# Design review: a nanobody against a Lactobacillales GNAT acetyltransferase

The surface under review is a helix, the short loop after it and the adjoining strand of a GNAT family acetyltransferase from Lactobacillales. A nanobody covers this patch, chiefly with its CDR2 loop. All structures and binding effects here are computed predictions, with no experimental measurement behind them.

Target sequence: MEIMNLAVAKKFRGQKLAQKMIAEALNWSKQVGFRRVEIGTGSTGVAQLYLYQKCGFRMTHIEQDFFVRHYEEAIIENGLVLKDMVRLAQDLV

Starting nanobody: QVQLQESGGGSVQAGGSLRLSCVASGSIANFRSMDWYRQAPGKQRELVAGILLQILRGYGDFVKGRFTISRDNAKNTVYLQMDSLKPEDTAVYYCAAEEGRGPRRDPEYWGHGTQVTVSS

Computed backbone of the complex, before any changes:
């Protein structure tokens, strides 16, 4: 269960701080030898979707009903019931 | 202080699948990374996959889409789903974790390893 994607998004409401942390994580990932990185966020998380794309991620697929299957109570985000996980990825050279 | 325990290794034929689990004795929510490494006899230990900053999933070069890392924070468990296994994937697989406070990466906690054997 990837509950931490949602919780981390709440922690980093400041867009500039969150962007710096993702950029640092990407640089660190290259240094340790990762060649591909992936991230996920809820489909109703418009700010996170924008942020991750600004950081070089591209959408790859949707896990429908991810939050419905993994949470007992509905999650409301941006005034919508959060149901689907959007997966994004990028290759590191 | 934190202990990591791998399970799920075993023998499979090439093309098969295995799912490894790594259970932590403490909360994994605060770790900078949780990773899978592997080491075959006579070879250097190499990074397979990792979860970085609790949000990024990273994969080594040889994985090429065959493995998927995931976690369940409620169970303090990280998983490695291994599909399309090849004989060269035969190795001892280690779970590792890093609290990490500085710029240098060096996992502080290691499991004992679980053997994966892939026969042709």
């Amino acid at each position: 269960m990837e509950i931490m994607n949602l919780a981390v998004a709440k922690k980093f409401r400041g867009q500039k701080l969150a962007q710096k942390m993702i950029a640092e994580a990407l640089n660190w990932s290259k240094q340790v030898g990762f060649r591909r990185v992936e991230i996920g966020t809820g489909s109703t998380g418009v700010a996170q979707l924008y942020l991750y794309q600004k950081c070089g991620f591209r959408m790859t697929h949707i896990e429908q009903d991810f939050f419905v299957r993994h949470y007992e109570e509905a999650i409301i985000e941006n005034g919508l019931v959060l149901k689907d996980m959007v997966r994004l990825a990028q290759d590191l050279v | 202080q934190v202990q990591l325990q791998e399970s799920g290794g075993g023998s499979v034929q090439a093309g098969g699948s295995l799912r490894l689990s790594c259970v932590a004795s403490g909360s994994i929510a605060n770790f900078r990374s949780m990773d899978w490494y592997r080491q075959a006899p006579g070879k250097q230990r190499e990074l397979v996959a990792g979860i970085l900053l609790q949000i990024l999933r990273g994969y080594g070069d040889f994985v090429k889409g065959r493995f998927t890392i995931s976690r369940d924070n409620a169970k303090n468990t990280v998983y490695l789903q291994m599909d399309s296994l090849k004989p060269e994937d035969t190795a001892v697989y280690y779970c590792a974790a890093e609290e990490g406070r500085g710029p240098r990466r060096d996992p502080e906690y290691w499991g004992h390893g679980t053997q994966v054997t892939v026969s042709s």

Numbering runs sequentially along each chain and follows no antibody scheme. Substitutions are always in the binder, and target residues are labelled as such. Each candidate is built on and compared with the reference, the best design so far.

## CDR2 along the helix and strand

The first candidate combines L53V, Y59H and R105A. L53 rests on target A25 and R105 on target W28, while Y59 forms backbone hydrogen bonds with target R35 and R36 and lies against target E38. Modelling suggests much poorer binding. No reliable pose emerges, and the loss cannot be assigned to any one substitution.

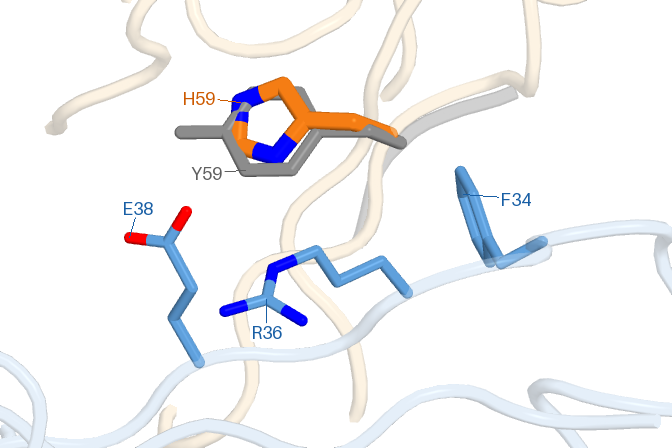
Y59H near target F34, R36 and E38, with the old side chain in gray, the new one in orange and target residues in blue. The close-ups each come from a single predicted structure, whose polar contacts are dashed; a bond that most other predictions lack is treated as absent in the text.

G58A and Y59D alter that same tyrosine and its neighbour, a glycine that only grazes target F34, R36 and V37. Incorporating them is predicted to reduce affinity sharply. A58 packs against target F34, and D59 keeps the backbone bonds but loses target E38. Trading an aromatic ring for a negative charge beside that glutamate is a plausible cause.

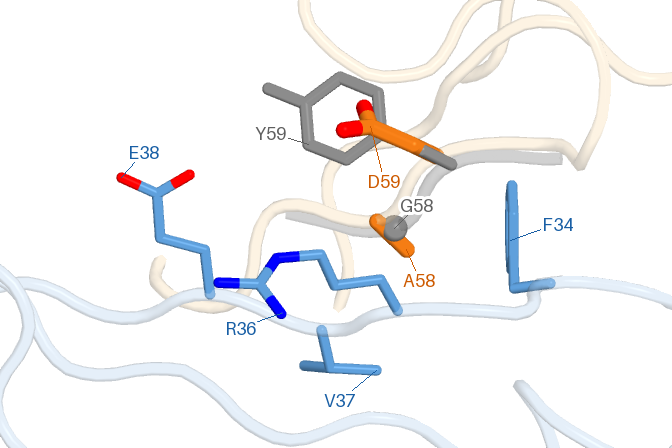
Y59D and G58A with target F34, R36, V37 and E38.

G50D and L53R replace a glycine that brushes target F34 and the leucine on target A25. Together they greatly impair predicted binding. The model finds no dependable pose; either new charge could be costly against this nonpolar surface.

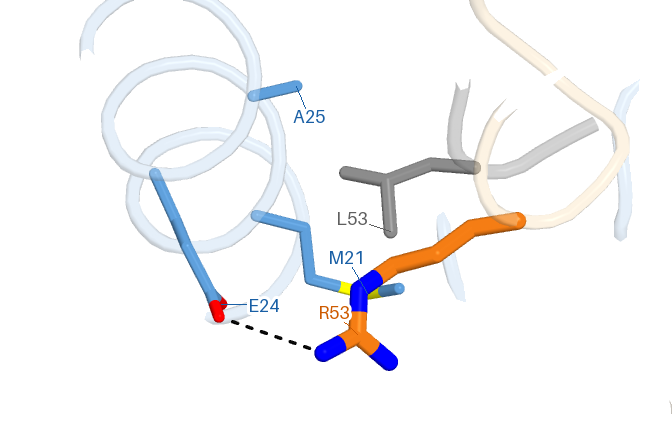
L53R with target M21, E24 and A25.

## CDR1 and the helix face

R32Y and Q54G change residues that make only glancing contact, with target W28 and V8 respectively. In the model, the pair appears to boost binding, and it becomes the reference. Y32 packs on target W28, G54 has no lasting contact, and framework L47 picks up target G33, although I55 leaves target I22 and L56 leaves target A25. A ring against the tryptophan may explain the gain, but glycine could also ease the loop's turn.

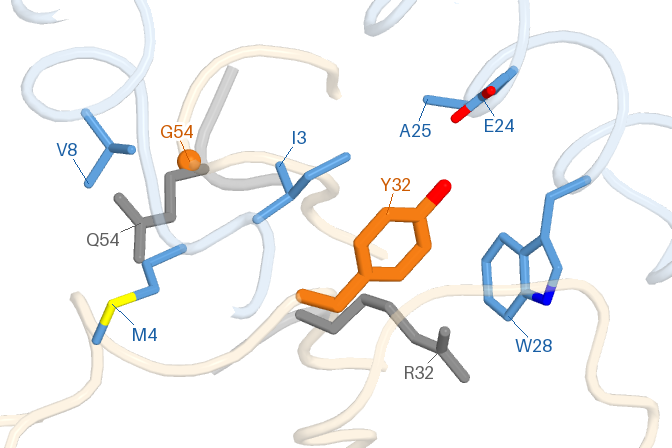
R32Y and Q54G with target I3, M4, V8, E24, A25 and W28.

The next candidate carries Y32M, L56I and G58A. Y32 sits on target W28, L56 touches target V37, I39 and F57, and G58 skims target F34, R36 and V37. Its affinity is estimated to be higher than the reference's, so all three carry forward. M32 spans target A25 and W28, I56 retains only target V37, A58 meets target F34, and CDR3's E98 packs on target W28. Closer nonpolar packing probably helps, though the credit cannot be divided.

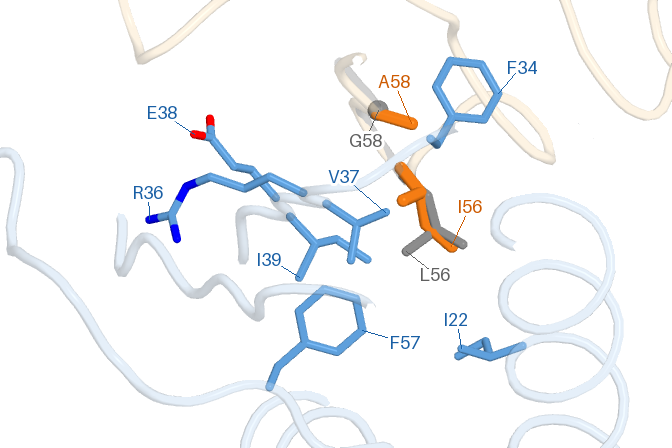
L56I and G58A with target I22, F34, R36, V37, E38, I39 and F57.

L53G and I55A shorten side chains that rest on target A25 and on target L6 and I39, respectively. This variant is expected to fall far short of the reference in binding. G53 loses steady contact, A55 barely reaches target E38 and I39, and M32 slips off target A25. A new salt bridge from R57 to target E2 apparently cannot offset the lost hydrophobic cover.

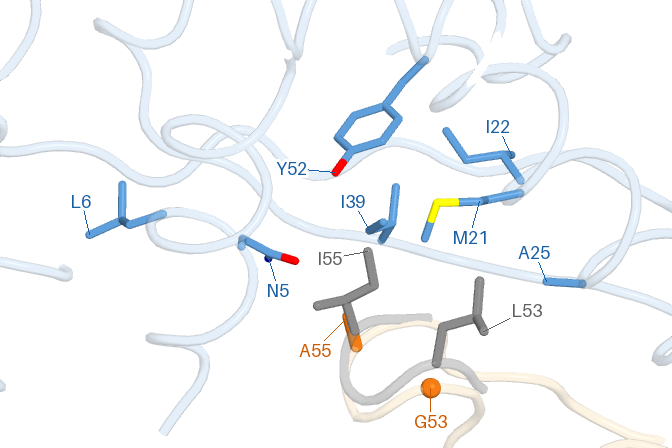
I55A and L53G with target N5, L6, M21, I22, A25, I39 and Y52.

## Around target W28 and F34

L52A and A58I shrink a leucine touching target W28 and F34 and enlarge an alanine touching target F34. Calculation points to much poorer binding. With no credible pose, a cavity at 52 and crowding at 58 are both possible explanations.

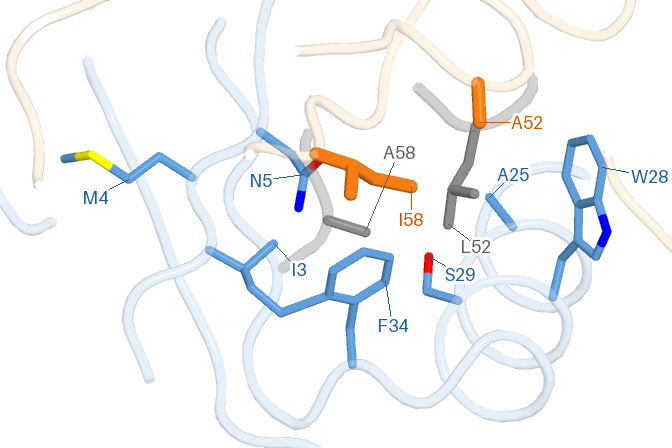
A58I and L52A with target I3, M4, N5, A25, W28, S29 and F34.

M32L replaces the methionine spanning target A25 and W28. Incorporating it is predicted to leave affinity about the same, and M32 stays. Leucine keeps target W28 but not A25, and E98 loses its contact with the tryptophan. Nonpolar cover of that ring from position 32 seems to matter more than the extra reach.

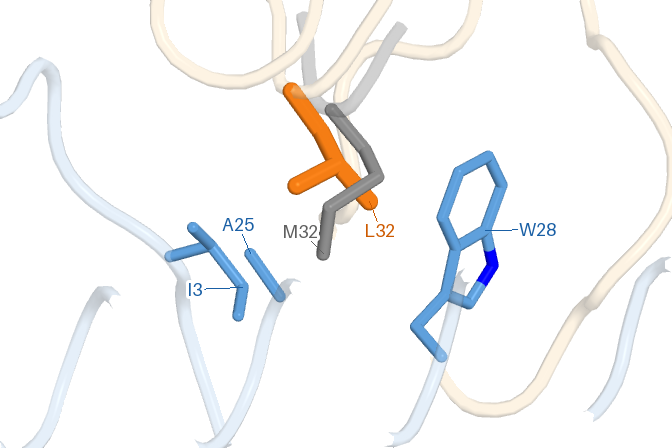
M32L with target I3, A25 and W28.

## The strand edge and the CDR2 turn

Y59D is now tried alone, at the residue that bonds to the backbone of target R35 and R36 and packs on target E38. Introduced into this binder, it severely impairs predicted binding. No trustworthy pose remains. This substitution could by itself account for the earlier G58A and Y59D result, and it suggests that the side chain matters even where the hydrogen bonds come from the backbone.

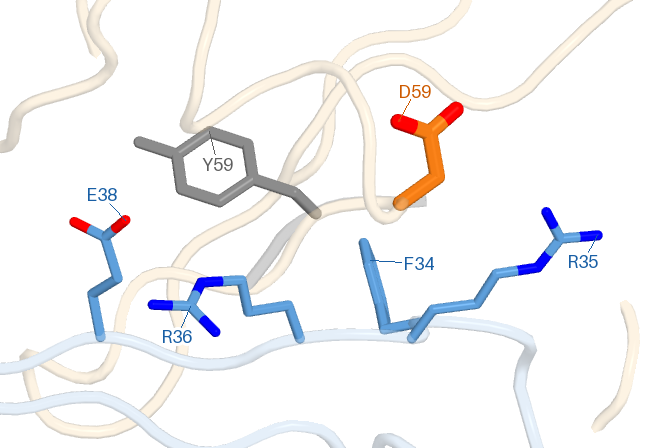
Y59D with target F34, R35, R36 and E38.

R57I and Y59V change that tyrosine along with an arginine that bonds to the backbone of target E38 and lies near the like charge of target R87. In the model, they appear to compromise binding badly. I57 keeps its bond and packs on target E38, and D61 gains a salt bridge to target R35. V59 bonds to and packs on target R36 but releases target R35 and E38. Losing the tyrosine probably outweighs any relief of charge repulsion.

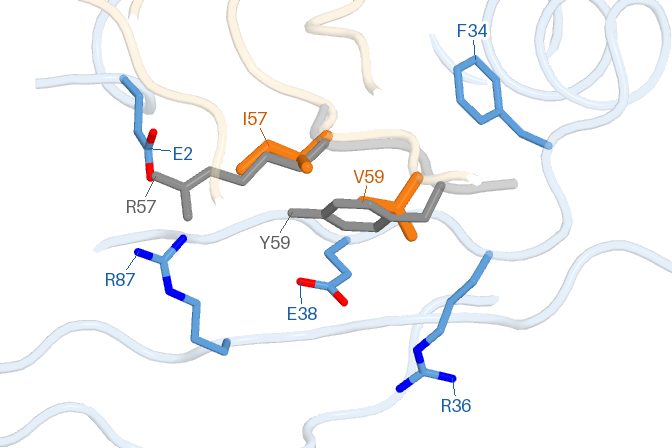
R57I and Y59V with target E2, F34, R36, E38 and R87.

G54H, I55F and Y59N alter a glycine without steady contact, the isoleucine on target L6 and I39, and the strand-pairing tyrosine. Affinity is estimated to be far lower than the reference's. No pose is reliable enough to interpret; added bulk in the turn and the missing tyrosine are both suspects.

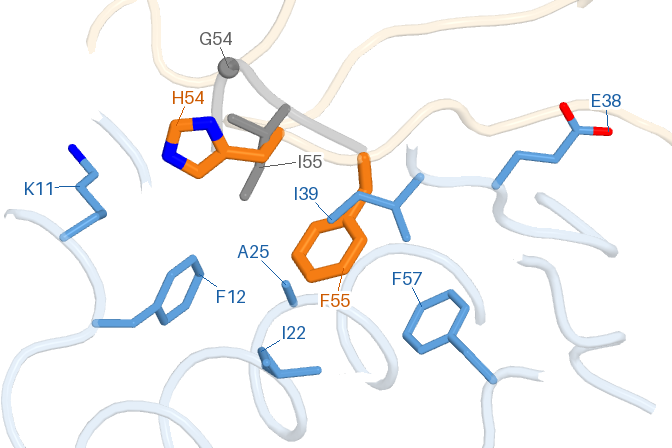
I55F and G54H with target K11, F12, I22, A25, E38, I39 and F57.

## Between the helix and strand

L52S and G54T replace the leucine on target W28 and F34 and the same unengaged glycine. The variant is expected to bind far less well than the reference. It has no convincing pose. Serine may be too small and polar for these rings, or threonine may strain the turn.

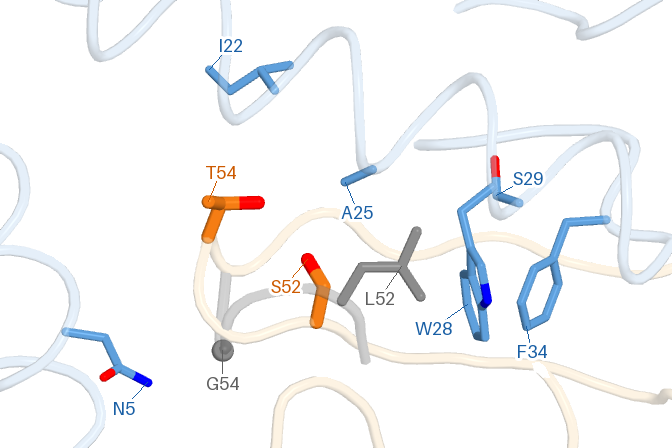
L52S and G54T, laid onto the earlier design's pose, with target N5, I22, A25, W28, S29 and F34.

L52K changes only that leucine between target W28 and F34. Modelling suggests poorer binding. Lysine keeps target F34 but gives up W28, and M32 loses target A25 while I56 gains target L26. Its hydrocarbon stem can probably do some packing, but its charged tip is ill suited to the site.

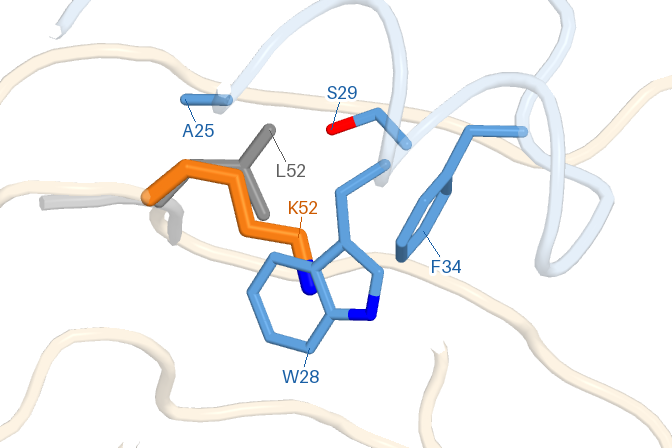
L52K with target A25, W28, S29 and F34.

A58D replaces the methyl group resting on target F34. Incorporating it is predicted to cut affinity steeply. No dependable pose is found, and the likely difficulty is burying a larger, charged group against the ring.

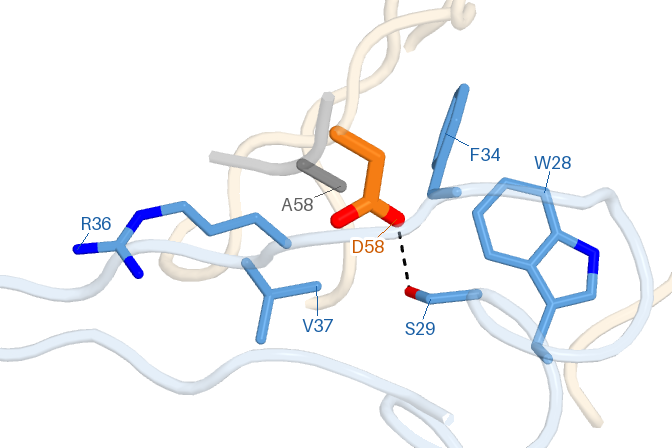
A58D with target W28, S29, F34, R36 and V37.

A29S and I55V change a CDR1 alanine with no steady contact and the isoleucine on target L6 and I39. Together they have little effect on predicted binding, and neither is kept. S29 remains unengaged, V55 holds target I39 without L6, and I56 also reaches target I39. Valine seems to preserve enough of the packing that alanine could not supply.

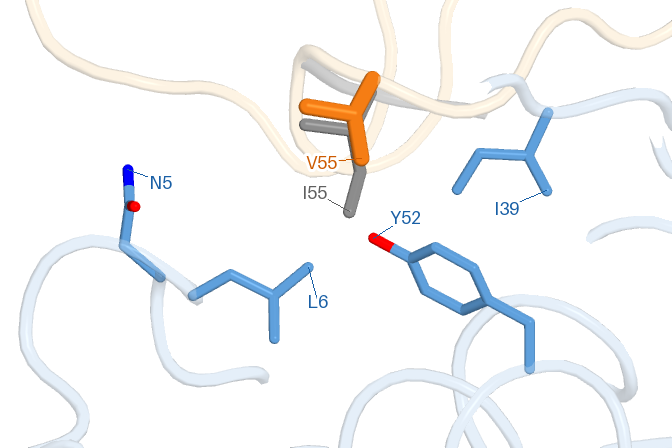
I55V with target N5, L6, I39 and Y52.

L52V shortens the leucine touching target W28 and F34. In the model, it appears to boost binding, and it becomes the reference. V52 packs on target W28 but no longer on F34, so contacts alone do not explain the gain. A compact, branched hydrophobe may fit better or steady the backbone, consistent with the poorer predictions for lysine and for the candidates containing alanine or serine here.

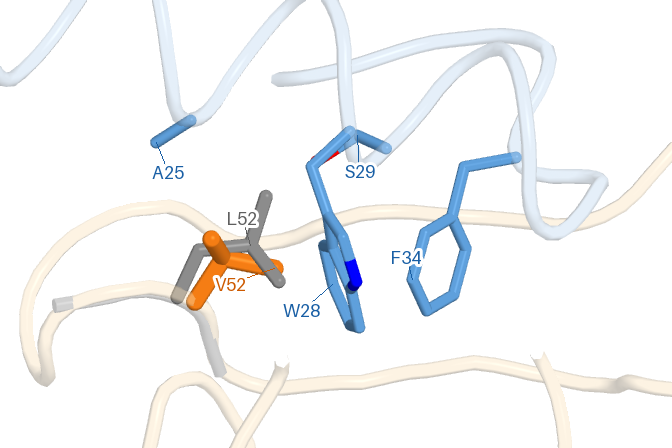
L52V with target A25, W28, S29 and F34.

## What this target wants

The best design carries R32M, L52V, Q54G, L56I and G58A. It is predicted to bind far better than the starting nanobody, with a confidently modelled interface.

Final nanobody: QVQLQESGGGSVQAGGSLRLSCVASGSIANFMSMDWYRQAPGKQRELVAGIVLGIIRAYGDFVKGRFTISRDNAKNTVYLQMDSLKPEDTAVYYCAAEEGRGPRRDPEYWGHGTQVTVSS

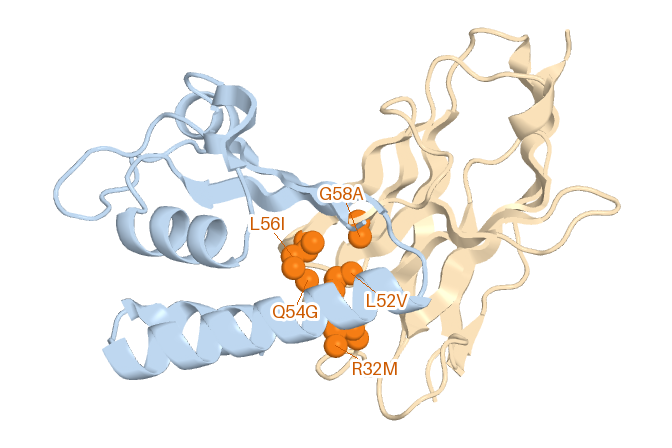
The final complex, with the target in pale blue, the binder in pale orange and side chains that differ from the start as orange spheres.

The predictions favor nonpolar cover of the helix and loop. Target W28 is the hub, touched by binder M32, S33, V52 and E98. Position 32 takes methionine or leucine, and position 52 does best with valine. Binder L53 covers target I22 and A25, while L47 and A58 share target F34.

Along the strand, they favor isoleucine or valine at binder 55 against target I39, with I56 on target V37. Binder R57 and Y59 supply the backbone pairing with target E38, R35 and R36. Keep Y59 and L53: every candidate replacing either fares far worse, although only Y59D is tested alone. Glycine at 54 is likewise supported only by combined changes.

The clearest things to avoid, by these predictions, are lysine at binder 52 and aspartate at 58 or 59. Extra bulk at 54, 55 or 58 and very small residues at 52, 53 or 55 also look unfavorable, on weaker evidence.